# Side-chain replacements in an antibody Fv modelled against a bacterial DUF6881 domain-containing protein

Target, a bacterial DUF6881 domain-containing protein: MSQARSYLRVEWVHDFATEPVMLYSELDDEMWELRKVEVFRNGTAGCADQNGRTGDTKLSKEPLPSIEEIGADPQFKPVEIGADEFEKIWTQYAS

Starting Fv, with heavy (H:) and light (L:) chains each numbered sequentially: VH: QVQLKESGPGLVAPSQSLSITCTVSGFHLMLSPISWIRQPPGKGLEWLGVIWSGGSTFYNSAFLSRLSISKDNSKSQVFLKMNSLQTDDTAIYYCVRLTEGGLLVWGAGTTVTVSS VL: DVLMTQTPLSLPVSLGDQASISCRSSQSLLNSQGNNLLEWYLQKPGQSPQLLIYKASNRASGVPDRFSGSGSGTDFTLKINRVEAEDLGLYYCFQSVSLPMTFGGGTKLEIK

Backbone model:
Amino acid sequence: MSQARSYLRVEWVHDFATEPVMLYSELDDEMWELRKVEVFRNGTAGCADQNGRTGDTKLSKEPLPSIEEIGADPQFKPVEIGADEFEKIWTQYAS
Amino acid sequence: QVQLKESGPGLVAPSQSLSITCTVSGFHLMLSPISWIRQPPGKGLEWLGVIWSGGSTFYNSAFLSRLSISKDNSKSQVFLKMNSLQTDDTAIYYCVRLTEGGLLVWGAGTTVTVSS
Amino acid sequence: DVLMTQTPLSLPVSLGDQASISCRSSQSLLNSQGNNLLEWYLQKPGQSPQLLIYKASNRASGVPDRFSGSGSGTDFTLKINRVEAEDLGLYYCFQSVSLPMTFGGGTKLEIK
């Protein structure tokens, strides 16, 4: 059977032009990023998976913190999302 | 409690390389950009560069060929490397947590003296 | 690069005076969200800089209300309504709207 996957959307509240405002992660059962989309304030995005990346976006070289740990800082608004929401965003920006 | 602490070599000979380690606590380095800033004796603040939460970097062009910033999120450490030091690179070096409210939390700084 | 020009370079005062420091930028500091990404820092002798004002006019936590920031676009002012001994030191403006981020040259607030 396939390993369980989870999906995370993180809104990041800031005024930087160069940090993403929305981050989407596909995670394995140990919280390693398998795919990632970073959306910037001007509507551009960076994408990454095991095969390559666009822009400066990179898969994490370590497991992500838990959703509770991420949300402990009020700049971040993490939400667990479904695969359909992630796939929509991936298809939109990774093609 | 958010804290940043710089640890550097103190004294460095001209033409050698500088390495400074910034150890952070009270926040996840994966979630925070870090800037490096220096202050030469009796002079103003100079912004050196930033490492963004995802690990990408931007360097002040005055230092681009000599400067490298990297990090190890699992060790909560950010690293500054500067090559080809000269005496005018003598300064206090700071690592600083960058937030939406600005350069919010500064390390205490570490003094680096470049002298033969 | 965005050039940040502070005036005056040295500002001698008596305790209780009002002090005013100007920062001018070579480009607008207004971002697409309508915020001026201009900050003011105080460096007291022997200490690291500390944030006073962010987004041109917002006081950072714990900063006394005698500090106020104003201005927009390219012209910014920090005012200290009634200078106290603890306010003496070096003041810097800083912009984070464009890379590289840049500081002003500094203003030394000192006793006459």
């Amino acid at each position: 059977m396939s390993q369980a996957r989870s999906y995370l959307r993180v809104e990041w509240v800031h005024d930087f032009a160069t940090e993403p405002v929305m981050l989407y992660s596909e995670l394995d059962d140990e919280m390693w990023e398998l795919r990632k989309v970073e959306v910037f304030r001007n509507g551009t995005a960076g994408c990454a998976d095991q095969n390559g990346r666009t822009g400066d976006t990179k898969l994490s070289k370590e497991p992500l913190p838990s959703i509770e740990e991420i949300g402990a800082d009020p700049q971040f608004k993490p939400v667990e999302i479904g695969a359909d929401e992630f796939e929509k965003i991936w298809t939109q920006y990774a093609s | 409690q958010v804290q940043l602490k710089e640890s550097g070599p103190g004294l460095v000979a001209p033409s050698q390389s500088l390495s400074i380690t910034c150890t952070v606590s009270g926040f996840h380095l994966m979630l925070s950009p870090i800037s490096w800033i220096r202050q030469p004796p009796g002079k103003g603040l100079e912004w050196l560069g930033v490492i963004w939460s995802g690990g990408s970097t931007f360097y002040n062009s005055a230092f681009l060929s000599r400067l490298s910033i990297s990090k190890d999120n699992s060790k909560s450490q950010v690293f500054l490397k500067m090559n080809s030091l000269q005496t005018d690179d003598t300064a206090i070096y700071y690592c600083v947590r960058l937030t939406e409210g600005g350069l919010l939390v500064w390390g205490a700084g570490t003094t680096v003296t470049v002298s033969s | 690069d965005v050039l940040m020009t502070q005036t005056p370079l040295s500002l001698p005062v008596s305790l209780g005076d009002q002090a005013s420091i100007s920062c001018r930028s070579s480009q607008s500091l207004l971002n697409s969200q309508g915020n001026n990404l201009l900050e003011w820092y105080l460096q007291k002798p022997g200490q690291s800089p500390q944030l006073l004002i962010y987004k041109a006019s917002n006081r950072a936590s714990g900063v006394p209300d005698r500090f106020s920031g104003s201005g927009s676009g390219t012209d910014f002012t920090l005012k200290i309504n009634r200078v106290e001994a603890e306010d003496l030191g070096l003041y810097y403006c800083f912009q984070s709207v464009s890379l590289p981020m840049t500081f002003g040259g500094g203003t030394k607030l000192e006793i006459k």

All structures and binding effects described here were predicted by computation, and none was measured in the laboratory.

## Round 1: L:Asn35 to Ser

L:Asn35 in CDR-L1 was shortened to Ser. The starting design had no reliable binding pose, so the Asn had no assignable contacts. Predicted affinity was lower. The variant could not be placed with confidence either, leaving no structural explanation.

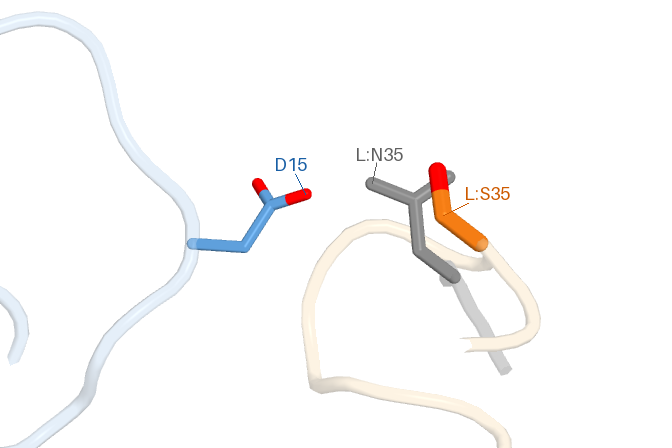
L:Asn35 to Ser is shown with target Asp15, with the old side chain gray, the new one orange and the target blue. The close-ups each come from a single predicted structure, whose polar contacts are dashed; the discussion ignores those that don't recur across predictions.

## Round 2: H:Met30 to Ile and H:Ser53 to Arg

H:Met30 in CDR-H1 became Ile, and H:Ser53 in CDR-H2 became Arg. Neither original residue had an established partner. The modelled interaction got weaker. The pose remained uncertain, and the effects of the branched Ile and the long, charged Arg could not be separated.

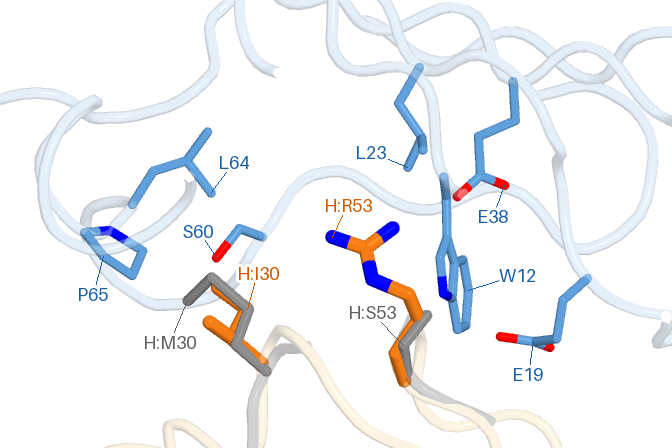
H:Met30 to Ile and H:Ser53 to Arg are shown with target residues including Trp12, Glu19, Leu64 and Pro65.

## Round 3: H:Leu31 to Glu

H:Leu31 in CDR-H1, also without defined contacts, was exchanged for Glu. This was expected to reduce affinity. No dependable pose emerged to show why a carboxylate fared worse than a hydrophobic side chain.

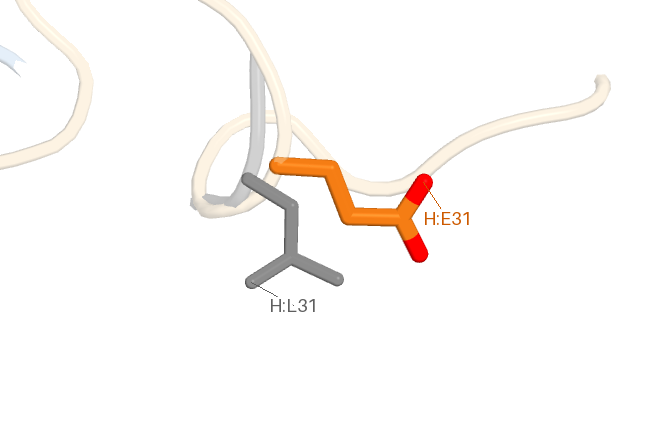
H:Leu31 to Glu is shown with the old binder laid onto the new pose and no target residue close enough to draw.

## Round 4: H:Ser53 to Thr

H:Ser53, whose contacts were unresolved, was replaced with Thr. Predicted affinity was much higher, and the variant became the baseline.

The complex now had a credible pose. H:Thr53 packed against target Trp12 and Glu19 and hydrogen-bonded to Glu19 through both backbone and side chain. Thr keeps the hydroxyl of Ser and adds a methyl group, which probably suited a site with an aromatic ring beside a carboxylate.

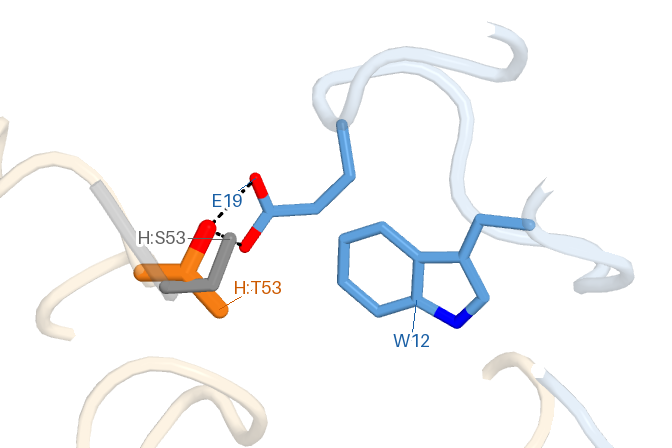
H:Ser53 to Thr is shown with target Trp12 and Glu19.

## Round 5: H:Thr99 to Ile

H:Thr99 in CDR-H3, which only grazed target Phe16 and Gln75, was changed to Ile. The modelled interaction got much stronger, and Ile was carried forward. It brushed the same two residues just as lightly, so contacts did not explain the gain. The more hydrophobic side chain may have helped settle the loop.

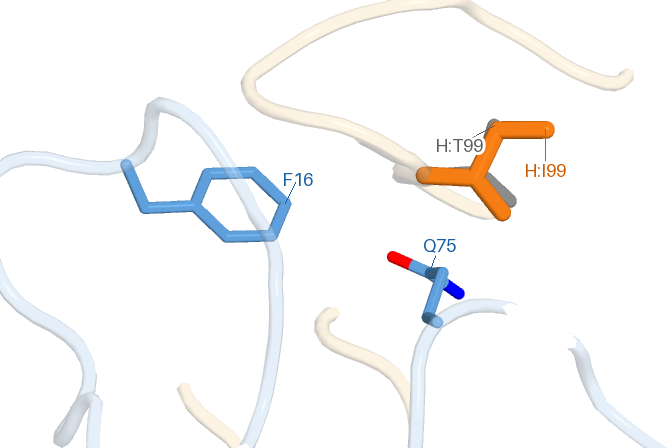
H:Thr99 to Ile is shown with target Phe16 and Gln75.

## Round 6: H:His28 to Arg and H:Thr53 to Tyr

H:His28 in CDR-H1 became Arg, and H:Thr53 became Tyr. The His had rested on target Pro65, while the Thr had engaged target Trp12 and Glu19. Together the replacements were expected to reduce affinity sharply. The pose was no longer reliable. Tyr was plausibly too large to reproduce the bonds to Glu19, although Arg may also have contributed.

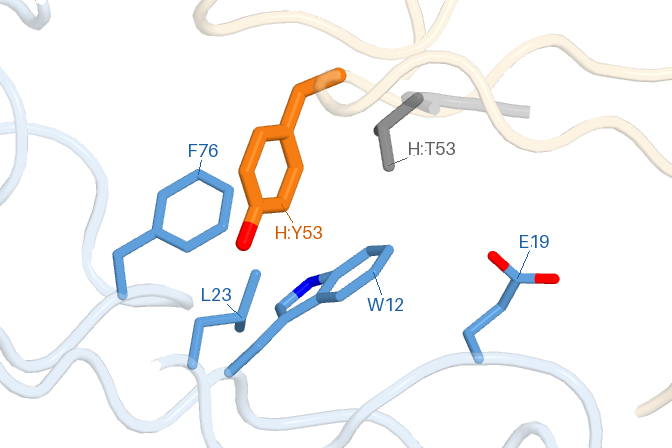
H:Thr53 to Tyr is shown with target Trp12, Glu19, Leu23 and Phe76.

## Round 7: H:His28 to Trp

H:His28, lying against target Pro65, was enlarged to Trp. Predicted affinity fell far below the baseline, and the binder lost its defined placement. Aromatic rings often stack well on proline, but the fused indole may have been too bulky here.

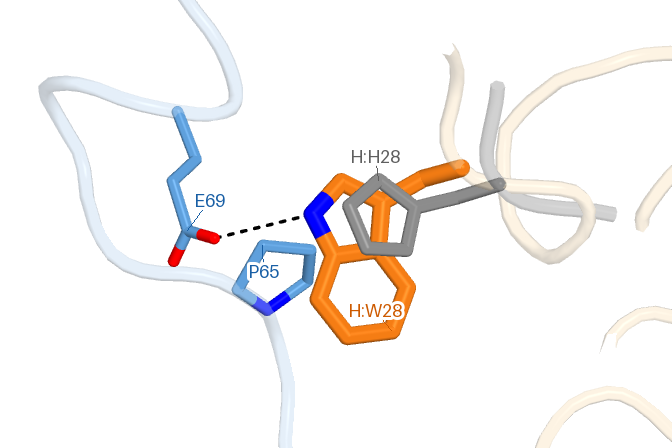
H:His28 to Trp is shown with target Pro65 and Glu69.

## Round 8: H:Pro33 to Lys

Lys replaced H:Pro33, a CDR-H1 residue that packed against target Phe16 and Glu19. The modelled interaction got much weaker, and no trustworthy pose remained. Although Lys could in principle pair with Glu19, losing the compact, rigid ring probably mattered more.

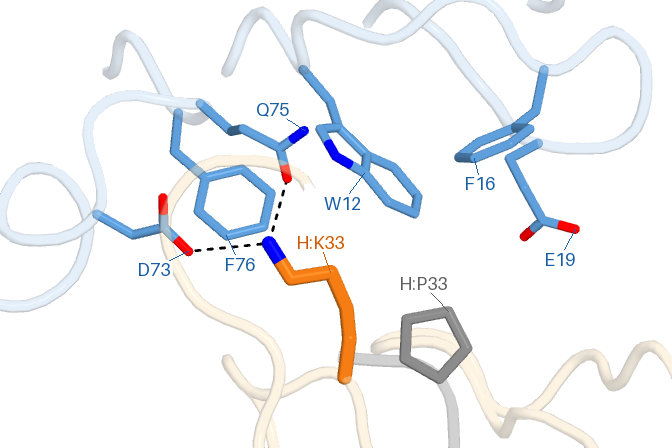
H:Pro33 to Lys is shown with target residues including Trp12, Phe16 and Glu19.

## Round 9: H:His28 to Phe and H:Gly101 to Ser

H:His28 was changed to Phe, and H:Gly101 in CDR-H3 to Ser. The His had touched target Pro65, and the Gly had skimmed target His14, Asp15 and Phe16. The pair was expected to enhance affinity, and both entered the baseline.

H:Phe28 kept the Pro65 contact and also reached target Glu69, while H:Ser101 packed against Asp15 and Phe16. Neighbouring H:Glu100 gained backbone-to-backbone hydrogen bonds with those two residues, despite bringing its charge close to Asp15. A single nonpolar ring may have fitted Pro65 well, and Ser may have steadied CDR-H3, but neither was tested alone.

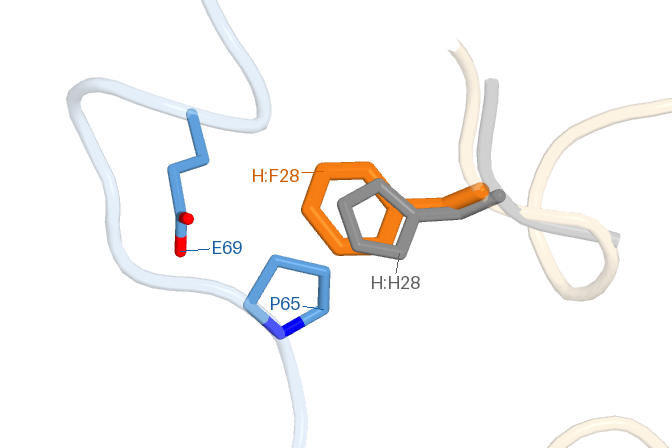
H:His28 to Phe is shown with target Pro65 and Glu69.

## Round 10: H:Pro33 to Ala

H:Pro33, which in this baseline contacted target Trp12 as well as Phe16 and Glu19, was trimmed to Ala. Predicted affinity was much lower, and the pose became uncertain. Since a small neutral residue fared poorly too, the earlier loss with Lys probably reflected more than charge or length.

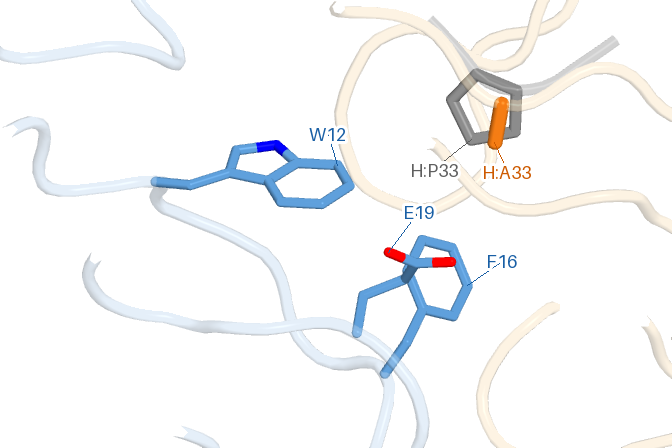
H:Pro33 to Ala is shown with target Trp12, Phe16 and Glu19.

## Round 11: H:Leu98 to Ser

H:Leu98 in CDR-H3, which packed against target Phe16, became Ser. A large reduction in affinity was expected. The complex could no longer be modelled with confidence, presumably because a small polar side chain could not cover the phenyl ring.

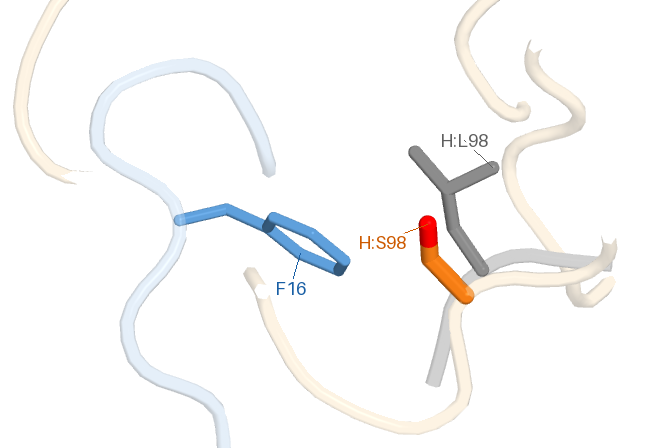
H:Leu98 to Ser is shown with target Phe16.

## Round 12: H:Leu98 to Met and H:Ser101 to Thr

Met replaced H:Leu98, and Thr replaced H:Ser101. Both original residues had touched target Phe16, and the Ser had also touched Asp15. The modelled interaction weakened substantially.

The new side chains kept these partners, and H:Glu100 gained a contact with target His14. However, H:Glu100 lost its backbone bonds to Asp15 and Phe16, and L:Asn31 lost its hydrogen bond to Asp15. Either replacement could have nudged CDR-H3 out of alignment.

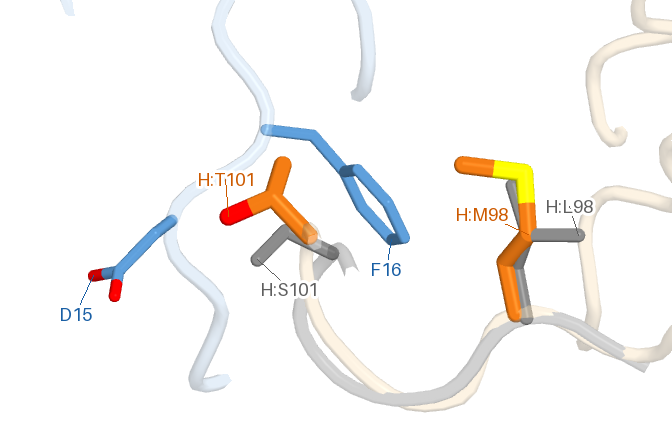
H:Leu98 to Met and H:Ser101 to Thr are shown with target Asp15 and Phe16.

## Round 13: H:Leu98 to Val

H:Leu98, set against target Phe16, was shortened to Val. Predicted affinity dropped steeply. Val still touched Phe16, so the contacts offered no clear cause. Together with the Ser and Met variants, this suggested that the reach and shape of Leu mattered beyond hydrophobicity.

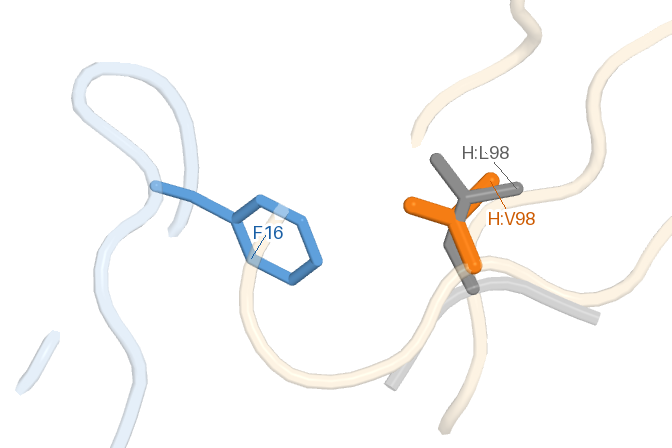
H:Leu98 to Val is shown with target Phe16.

## Round 14: H:Gly54 to Trp

H:Gly54 in CDR-H2, in marginal contact with target Lys58, was replaced with Trp. This was expected to reduce affinity greatly.

The indole packed against target Val10, Leu23, Leu64 and Phe76, but the whole pose shifted. H:Trp52 gained contacts with target Trp12 and Glu19, and H:Leu31 traded target Phe76 for Glu69. H:Phe28 left target Pro65, and H:Met30 left Leu64. The new hydrophobic contacts apparently did not make up for displacing CDR-H1.

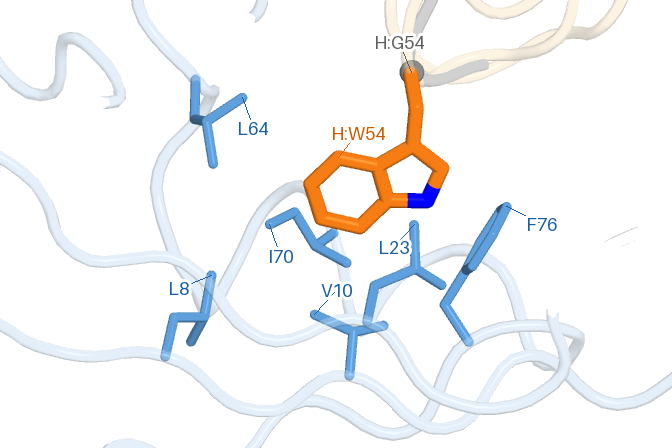
H:Gly54 to Trp is shown with target residues including Val10, Leu23, Leu64 and Phe76, with the old binder laid onto the new pose.

## Round 15: L:Asn35 to Asp and L:Lys55 to Arg

L:Asn35 became Asp, and L:Lys55 in CDR-L2 became Arg. Both had engaged target Asp15, the Asn by a hydrogen bond and the Lys by a salt bridge. The modelled interaction got far weaker.

L:Arg55 preserved the salt bridge, but L:Asp35 made no stable target contact. H:Glu100 lost its backbone bonds to target Asp15, Phe16 and Gln75, while H:Ser101 formed bonds to Asp15 and H:Ile99 to Gln75. Exchanging a hydrogen-bond donor for a negative charge near Asp15 was a likely cause, though the bulkier Arg could not be excluded.

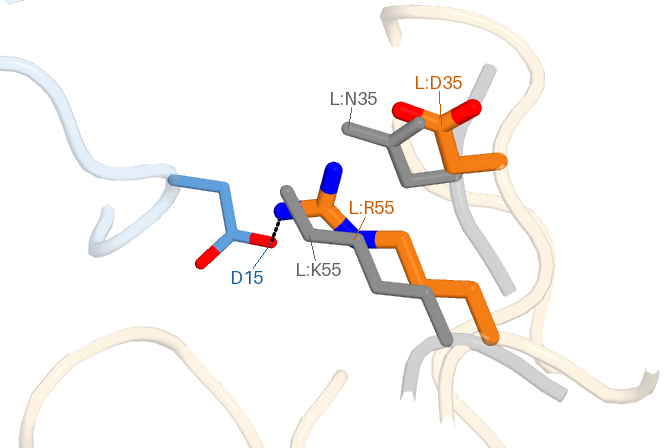
L:Asn35 to Asp and L:Lys55 to Arg are shown with target Asp15.

## Round 16: H:Glu100 to Val

H:Glu100 was changed to Val. The Glu had made backbone bonds to target Asp15, Phe16 and Gln75 and packed against Gln75, with its charge near Asp15. Predicted affinity was lower.

Val kept the backbone bonds and packed against target His14 and Asp15 instead of Gln75, while L:Asn31 lost its bond to Asp15. These losses may have outweighed any relief of charge repulsion.

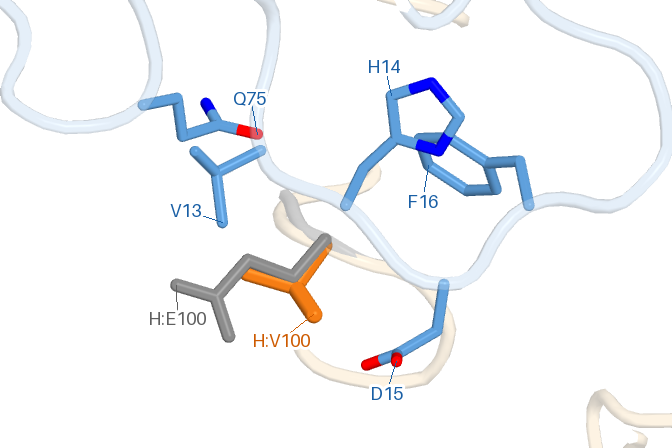
H:Glu100 to Val is shown with target Val13, His14, Asp15, Phe16 and Gln75.

## Round 17: H:Pro33 to Ile

Ile was introduced in place of H:Pro33, which packed against target Trp12, Phe16 and Glu19. The replacement was expected to reduce affinity markedly.

Ile kept both aromatic contacts but not Glu19. H:Thr53 lost its backbone bond to Glu19, and H:Glu100 lost those to Asp15 and Phe16. As Lys, Ala and Ile all fared poorly, the shape and rigidity of Pro probably helped align the neighbouring loops.

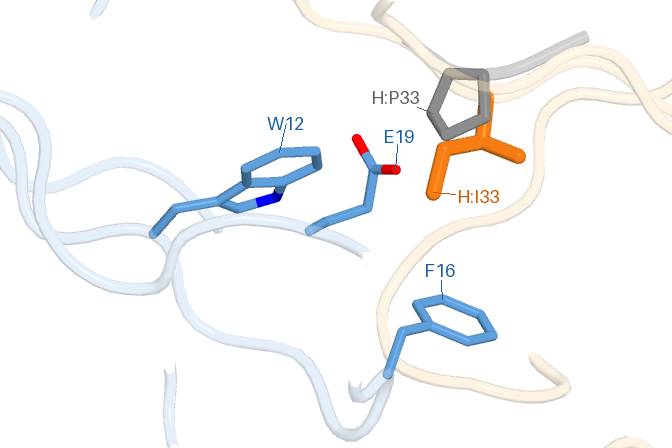
H:Pro33 to Ile is shown with target Trp12, Phe16 and Glu19.

## Final design

The best design came from round 9 and carried H:His28 to Phe, H:Ser53 to Thr, H:Thr99 to Ile and H:Gly101 to Ser. It had a confidently modelled interface and much higher predicted affinity than the starting Fv.

Final sequence: VH: QVQLKESGPGLVAPSQSLSITCTVSGFFLMLSPISWIRQPPGKGLEWLGVIWTGGSTFYNSAFLSRLSISKDNSKSQVFLKMNSLQTDDTAIYYCVRLIESGLLVWGAGTTVTVSS VL: DVLMTQTPLSLPVSLGDQASISCRSSQSLLNSQGNNLLEWYLQKPGQSPQLLIYKASNRASGVPDRFSGSGSGTDFTLKINRVEAEDLGLYYCFQSVSLPMTFGGGTKLEIK

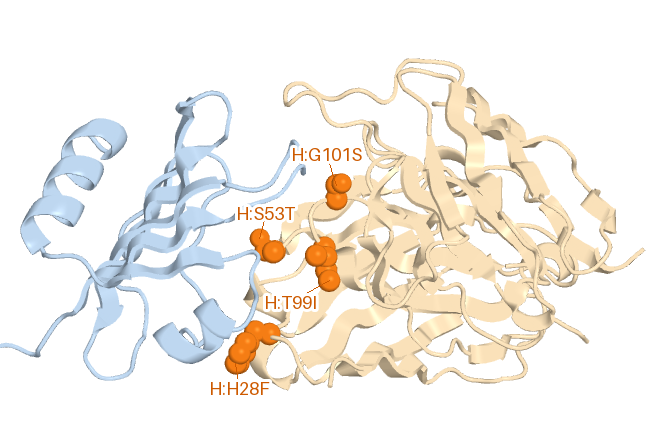
The final complex is shown with the target pale blue, the binder pale orange and the side chains that differ from the start as orange spheres.

## What the predictions favored

Around target Trp12, Phe16 and Glu19, the predictions favored a close fit: rigid H:Pro33, hydrophobic H:Leu98 and the small hydroxyl-bearing H:Thr53, with H:Trp52 alongside. In CDR-H3, they favored hydrophobic H:Ile99 at target Gln75 and small H:Ser101 beside H:Glu100, whose backbone paired with target Asp15 and Phe16.

Target Asp15 was best served by hydrogen-bond donors and a positive charge, supplied by L:Asn31, L:Gln33, L:Asn35 and L:Lys55. H:Arg97 formed another salt bridge, with target Asp73. Nonpolar H:Phe28, H:Met30 and H:Leu31 covered target Leu64, Pro65, Ile70 and Phe76, although Phe28 and Ser101 were supported only as a pair.

The predictions disfavored Trp at H:28 or H:54, a carboxylate at H:31 and, less certainly, one at L:35. Every tested departure from H:Pro33 or H:Leu98 also fared poorly. Added contacts or the removal of a like charge brought no predicted benefit when existing packing or hydrogen bonds were lost.